Engineer: The target is a GIY-YIG domain-containing protein: MRYSYVYILTNEINTVLYIGVTDNLIKRIYQHKMKVVSGFTSKYNVNKLVYYEIYEDIIEAIKREKQLKNWHREWKINLIKRNNPDFNDLHDSLL

The starting nanobody, numbered sequentially along its chain, is: DVQLQASGGGSVQAGGSLRLSCVASQNFFGGPLMGWYRQVPGSQRERVALIGLVTIKYAGSVEGRFTISRDNAKNSIYLQMNNLKPEDSAVYYCRAGLLRDYWGQGTQVTVSS

Predicted complex (target, then binder):
Amino acid sequence: MRYSYVYILTNEINTVLYIGVTDNLIKRIYQHKMKVVSGFTSKYNVNKLVYYEIYEDIIEAIKREKQLKNWHREWKINLIKRNNPDFNDLHDSLL
Amino acid sequence: DVQLQASGGGSVQAGGSLRLSCVASQNFFGGPLMGWYRQVPGSQRERVALIGLVTIKYAGSVEGRFTISRDNAKNSIYLQMNNLKPEDSAVYYCRAGLLRDYWGQGTQVTVSS
């Protein structure tokens, strides 16, 4: 099954949030951590995976990404805390 | 490796209820797409219900009668099956979709008329 993923990255001290979507979560997170992707996340060291959602339909994933980008910061923080209150890096749990 | 343990199957009369449970061996922080599938011998598995963090979907044949739910603290999903019919008889499998699909062993549901 090919999945699409909506994810949230943060920096080490959990002060900056980045929302993304991808069809290859492991590769995309690795690219962020290695700073292969230039831009916001490489500039501010935003590479800790703290949240993700899985979709079978890329269109649903894109709609969710846009929704989350429009949310207030507090709502995104609460979303993360429901299941990852310590803001653990989830990357290792995917391996 | 992720392991899924399904339970709660059994025999009931038509109109009865059963509740299936599926426990995952590790904490996914609520990430996987979880679901229930069923299979009768000689047929393909059919999706019965799907639950993600924000997504819930049902097969039309069970909508209104079955309810999927998720307890992330217990790494579990449930399928509450009400108003069971003989055509609901099948082996029920739980599935977790993450980077790949993980399947539990089946649990037999038998509904007698």

Analyst: All structures and binding outcomes here come from a prediction model, not from measurement.

Engineer: The first candidate is L99G, in the binder's CDR3. What does that leucine touch, and how does glycine fare?

Analyst: L99 rests against I26 and L94, both in target helices. The candidate is predicted to bind more weakly than the starting design, which stays. No reliable pose emerges, but glycine has no side chain, so a lost hydrophobic contact is a plausible cause.

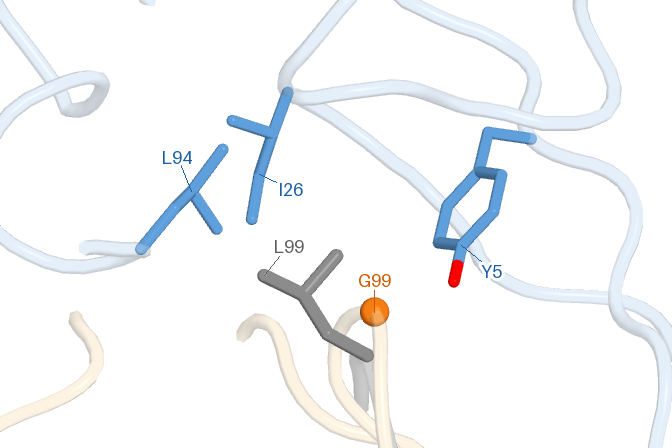
L99G beside target Y5, I26 and L94, with the old side chain gray, the new one orange and target residues blue. Throughout, dashed lines are the polar contacts of just the one model drawn; only those that persist from model to model count as bonds in the text.

Engineer: What about its neighbor, with L98Y?

Analyst: The binder's L98 packs against target Y52 and L94, and its backbone hydrogen-bonds to target Y5. The prediction is essentially level, so leucine stays. The pose is too uncertain to say where the larger ring sits.

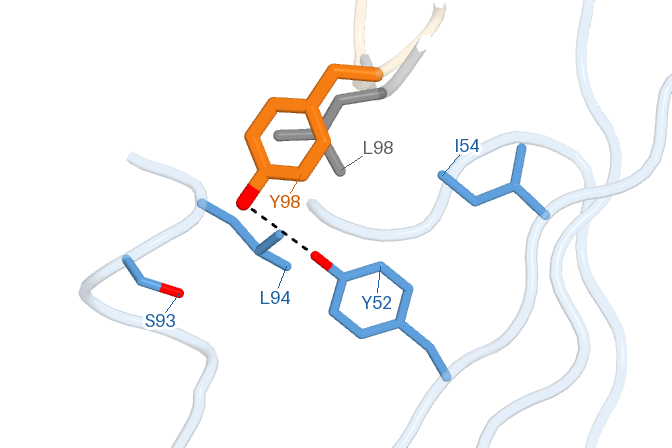
L98Y near target Y52, I54, S93 and L94.

Engineer: And T55R, in CDR2?

Analyst: The binder's T55 only grazes the target's Y55. Arginine comes out behind in the prediction and is dropped. Without a dependable pose, I can't tell whether its length or its charge is responsible.

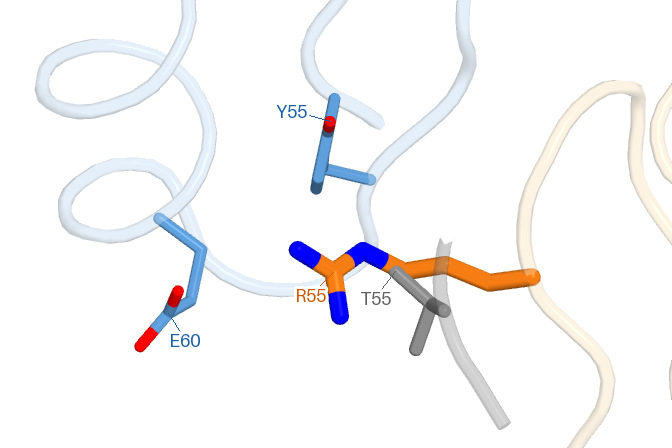
T55R near target Y55 and E60.

Engineer: How does F29N/K57Y do?

Analyst: F29, in CDR1, lies against target L90, while K57, in CDR2, forms a salt bridge with target E60. The predicted effect is negative, so the starting design remains. This pose is also uncertain. Giving up either a hydrophobic ring or a charge pair could hurt, and the candidate doesn't separate them.

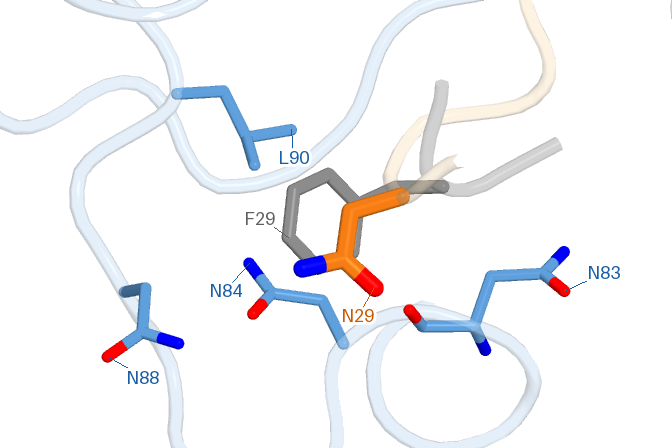
The F29N change with target N83, N84, N88 and L90.

Engineer: Next is F28Y/G97A. What happens there?

Analyst: In CDR1, F28 brushes target Y52, and in CDR3, G97 has only marginal contact with target Y3 and I54. This candidate is predicted to bind more tightly and becomes the best design so far. Y28 packs against target S93 and A97 against target Y3, although the binder's L99 loses touch with target L94. The added hydroxyl and methyl groups may improve the fit, but neither can be credited alone.

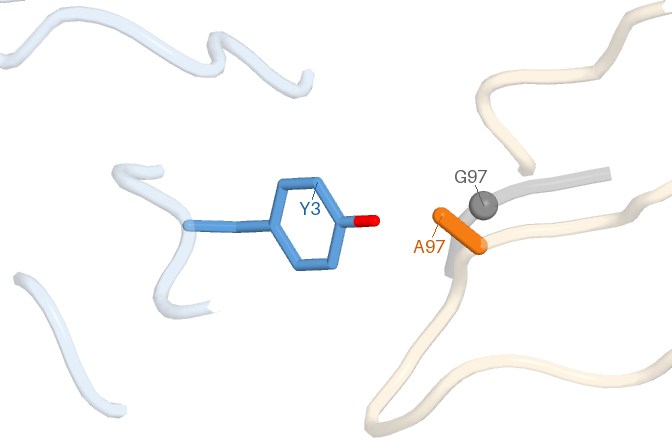
The G97A change beside target Y3.

Engineer: On that background, what does L53A do?

Analyst: L53, in CDR2, packs against Y51 on a target strand. Alanine comes out ahead in the prediction and is carried forward. It sits against target E53, while the binder's V54 shifts from E53 to target Y55. The binder's F29 also gains packing on target N84, and its framework N72 on target N83. Removing bulk may let the surfaces settle together more comfortably.

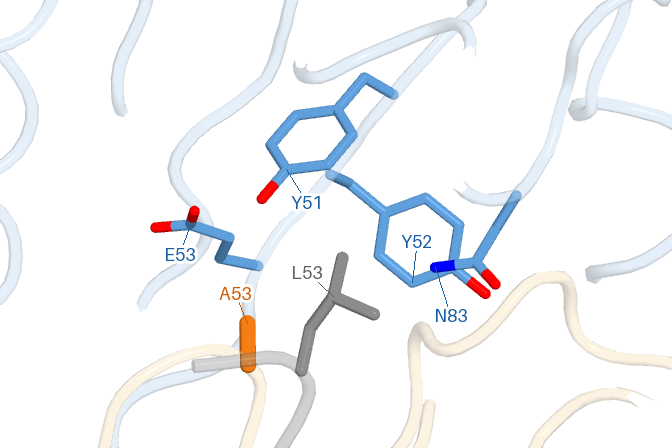
L53A with target Y51, Y52, E53 and N83.

Engineer: What about F29V/G30D, both in CDR1?

Analyst: F29 now lies against target N84 and L90, and G30 skims target N83. The candidate is predicted to bind much more weakly, and both changes are discarded. D30 packs on N83 and hydrogen-bonds to it, but V29 makes no lasting contact. The new bond perhaps can't repay the loss of the ring, or the loop may need glycine's flexibility.

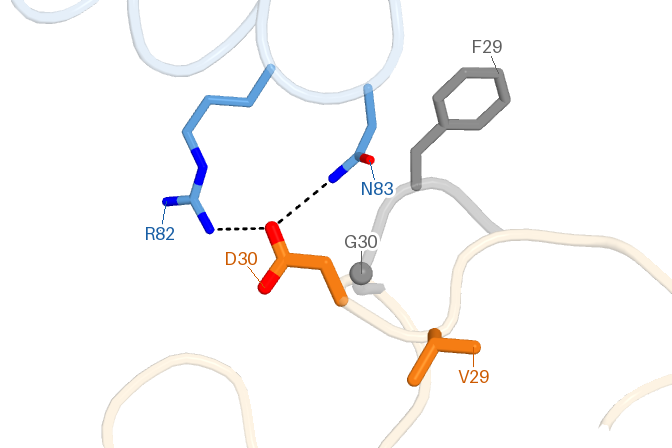
F29V/G30D near target R82 and N83, with the old binder overlaid on the new pose.

Engineer: And M34L, at the end of CDR1?

Analyst: The binder's M34 has no consistent contact with the target. The predicted effect is negative, so methionine stays. Leucine makes no steady contact either, yet the interface shifts. The binder's G31 gains backbone hydrogen bonds with target Y52 and I54, and its L99 reaches target Y5. Meanwhile, its R95 loses a salt bridge to target E56, and its L98 leaves target L94. Position 34 may act indirectly, by supporting the loops.

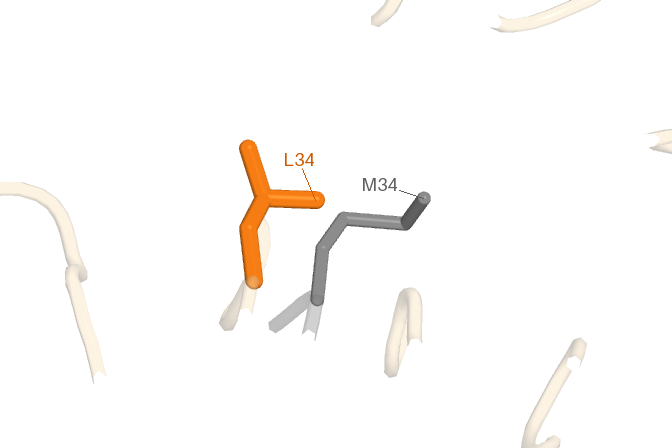
M34L, with no target residue close enough to be drawn.

Engineer: How does L33I/L50I compare?

Analyst: L33, in CDR1, nestles against target Y3, I54 and E56, while L50, in CDR2, just reaches E56. The pair falls behind in the prediction and isn't kept. I33 holds on to I54 alone, I50 makes no steady contact, and the binder's V54 comes away from target Y55. Isoleucine branches closer to the backbone than leucine, which may cost it reach at either position.

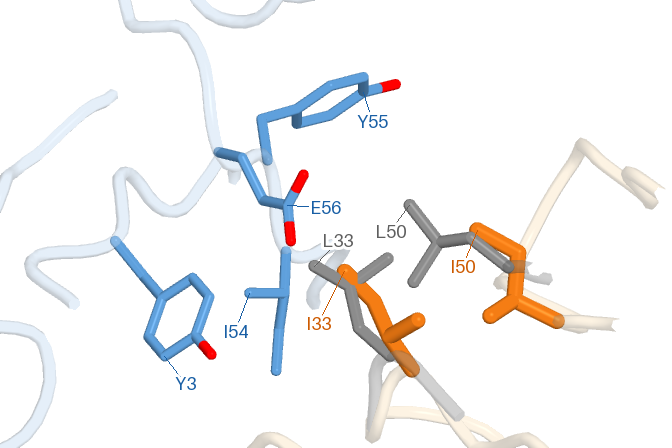
L33I/L50I with target Y3, I54, Y55 and E56.

Engineer: What if only position 50 changes, as L50F?

Analyst: Again the binder's leucine starts in light contact with target E56. Phenylalanine is predicted to bind more weakly, so it is set aside. Despite its size, it finds no stable contact with the target. A rigid ring may be the wrong shape here, though the contacts say little more.

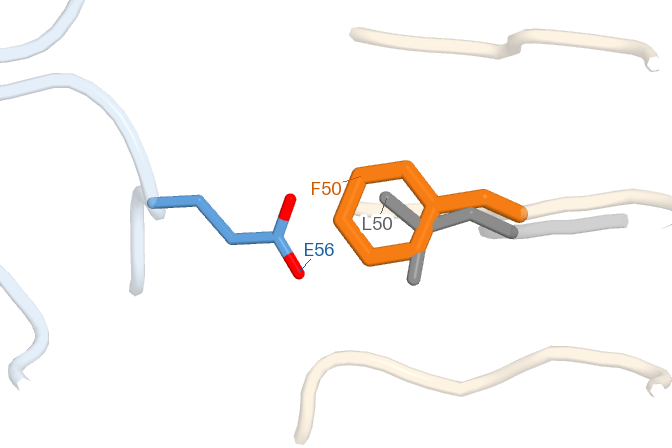
L50F near target E56.

Engineer: Back in CDR1, what does F29T do?

Analyst: It replaces the ring that rests on target N84 and L90. The candidate comes out behind in the prediction, and F29 stays. Threonine touches both residues and target N83 too, but the binder's N72 loses its packing on N83, and its R95 loses the salt bridge to target E56. Every smaller replacement at position 29 has been in a weaker-predicted candidate, which suggests that the ring's bulk helps on these backgrounds.

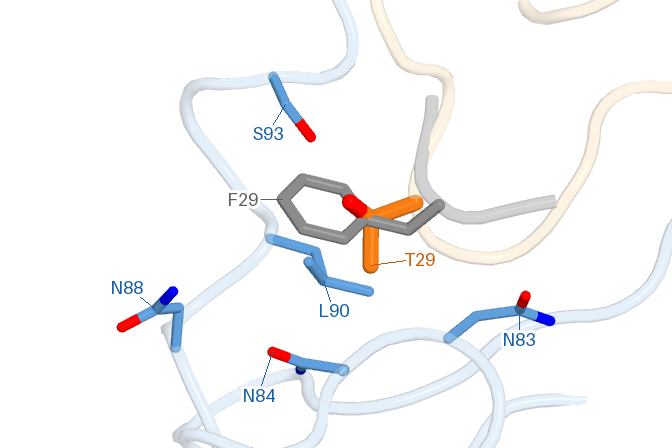
F29T with target N83, N84, N88, L90 and S93.

Engineer: And P32L, in the same loop?

Analyst: The binder's P32 is only loosely in touch with target Y52 and I54. The predicted effect is positive, making this the best design so far. Leucine itself hardly meets I54, but the binder's Y28 now packs against target Y51 and Y52 and hydrogen-bonds to the Y52 backbone. In exchange, the binder's F29 leaves target N84 and L90, and its N72 leaves target N83. Proline restricts the backbone, so removing it probably lets CDR1 rearrange and bring Y28 to the strand.

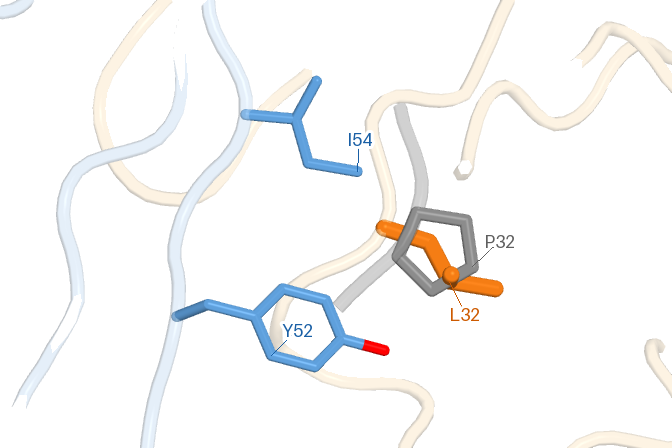
P32L beside target Y52 and I54.

Engineer: From there, what about G31R/L32G?

Analyst: The binder's G31 lies lightly along target Y52, E53 and I54, and its L32 grazes I54. This candidate lands far behind in the prediction and is dropped. R31 hydrogen-bonds to Y52 and packs against it and target L90, while G32 still only grazes I54. However, the binder's Y28 loses its hold on target Y51 and Y52, including the hydrogen bond. Arginine may displace the tyrosine, or glycine at 32 may leave the loop too loose.

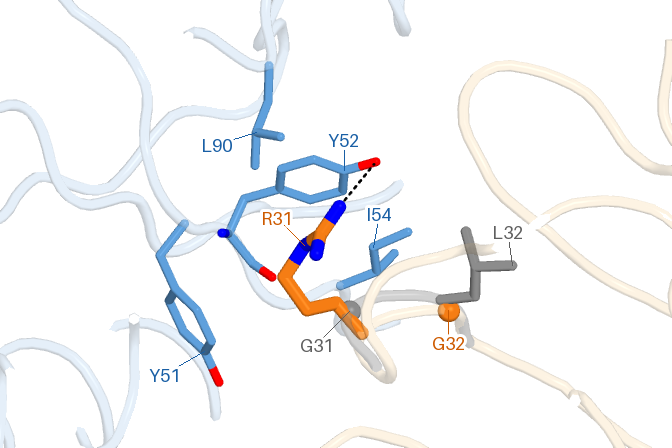
G31R/L32G with target Y51, Y52, I54 and L90.

Engineer: How does L50M/L98I fare?

Analyst: The binder's L50 has its slight contact with target E56. Its L98 packs against target Y52 and L94 and makes the backbone hydrogen bond to target Y5. The pair is predicted to bind more tightly, and both changes are kept. M50 packs against E56, perhaps because a flexible, unbranched chain can reach where isoleucine and phenylalanine don't. I98 keeps the hydrogen bond but gives up the packing. The binder's L32 now meets Y52, and its G31 forms a backbone-to-backbone hydrogen bond with target I54. This candidate alone can't apportion the gain.

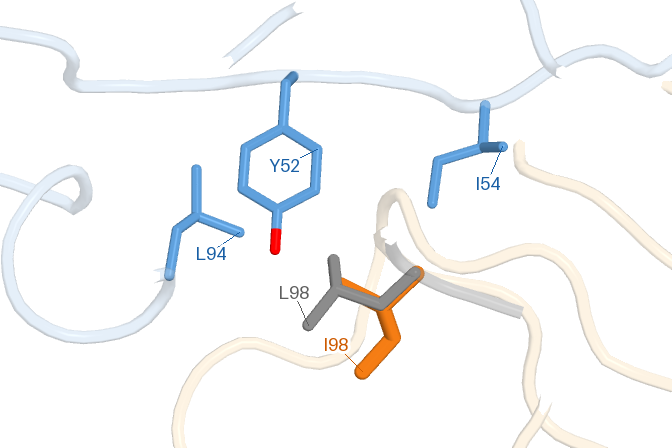
The L98I change near target Y52, I54 and L94.

Engineer: What does I98L do, restoring leucine while keeping M50?

Analyst: The binder's I98 is held by its backbone hydrogen bond to target Y5. The predicted effect of reverting is negative, so isoleucine stays. Leucine keeps that bond and recovers its packing on target Y52 and L94, but the binder's L32 loses Y52. Isoleucine therefore helps on this background, possibly by leaving room for CDR1 beside Y52. The contribution of M50 remains unresolved.

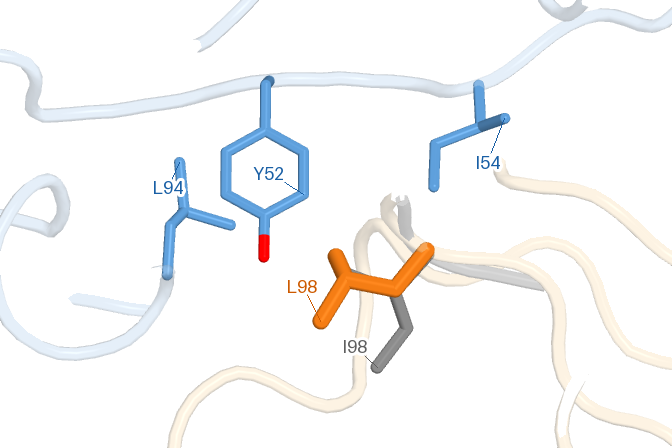
I98L near target Y52, I54 and L94.

Engineer: And Y28L/A97I?

Analyst: The binder's Y28 packs against target Y51, Y52, N83 and L90 and hydrogen-bonds to the Y52 backbone, while its A97 rests on target Y3. The candidate is predicted to bind far more weakly and isn't kept. L28 merely brushes N83, although the binder's F29 picks up N83 and L90 and its G30 backbone bonds to N83. I97 still touches Y3, but the binder's R95 and D101 lose their hydrogen bonds to Y3, and its I98 loses the one to target Y5. Losing the tyrosine and crowding CDR3 could each contribute.

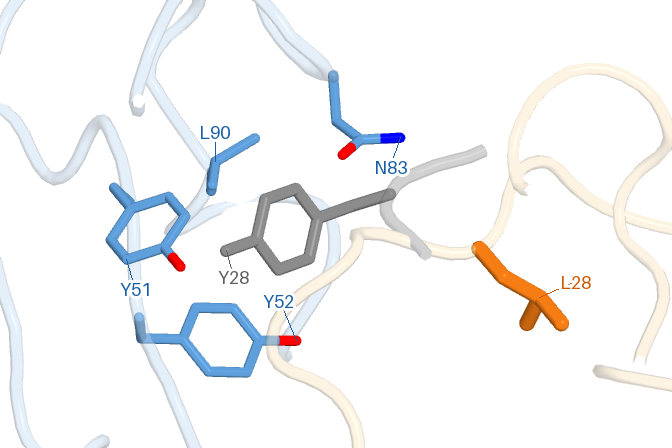
The Y28L change with target Y51, Y52, N83 and L90.

Engineer: Which design is best overall?

Analyst: The one carrying F28Y/P32L/L50M/L53A/G97A/L98I. It is predicted to bind much more tightly than the start, and its interface is modelled with confidence. Its sequence is: DVQLQASGGGSVQAGGSLRLSCVASQNYFGGLLMGWYRQVPGSQRERVAMIGAVTIKYAGSVEGRFTISRDNAKNSIYLQMNNLKPEDSAVYYCRAAILRDYWGQGTQVTVSS

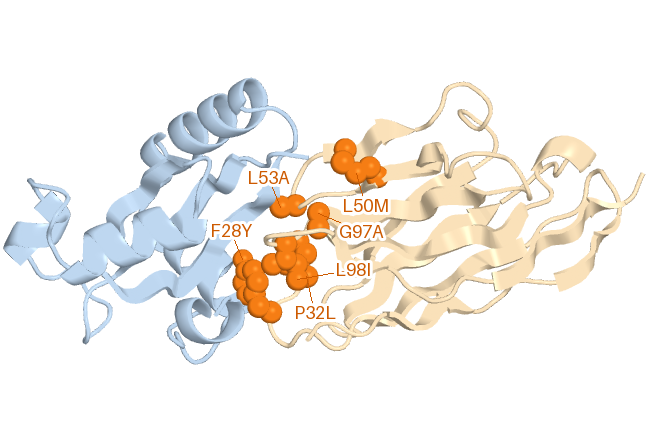
The whole final complex, with the target pale blue, the binder pale orange and side chains that differ from the start as orange spheres.

Engineer: So what does this target want from a binder?

Analyst: The predictions favor a close fit along the target strand from Y51 to Y55. On the binder, that means tyrosine at 28 for packing and hydrogen bonding, glycine at 31 with its backbone against the strand, leucines at 32 and 33, a small alanine at 53 and valine at 54.

In CDR3, they favor a small A97 against target Y3, with R95 and D101 hydrogen-bonding to that tyrosine. Isoleucine is preferred at 98, where the backbone bonds to target Y5, and a hydrophobic L99 covers target Y5, I26 and L94. The target's acidic E56 and E60 pair with the binder's positively charged R47 and K57, and the flexible M50 lies against E56.

On the binder, the predictions argue against proline at 32, leucine at 34, a ring at 50, arginine at 55, glycine at 99 and, at least while proline occupies 32, a smaller residue at 29. The largest predicted losses come from paired changes that disturb the aromatic contacts of CDR1, even when new hydrogen bonds form nearby.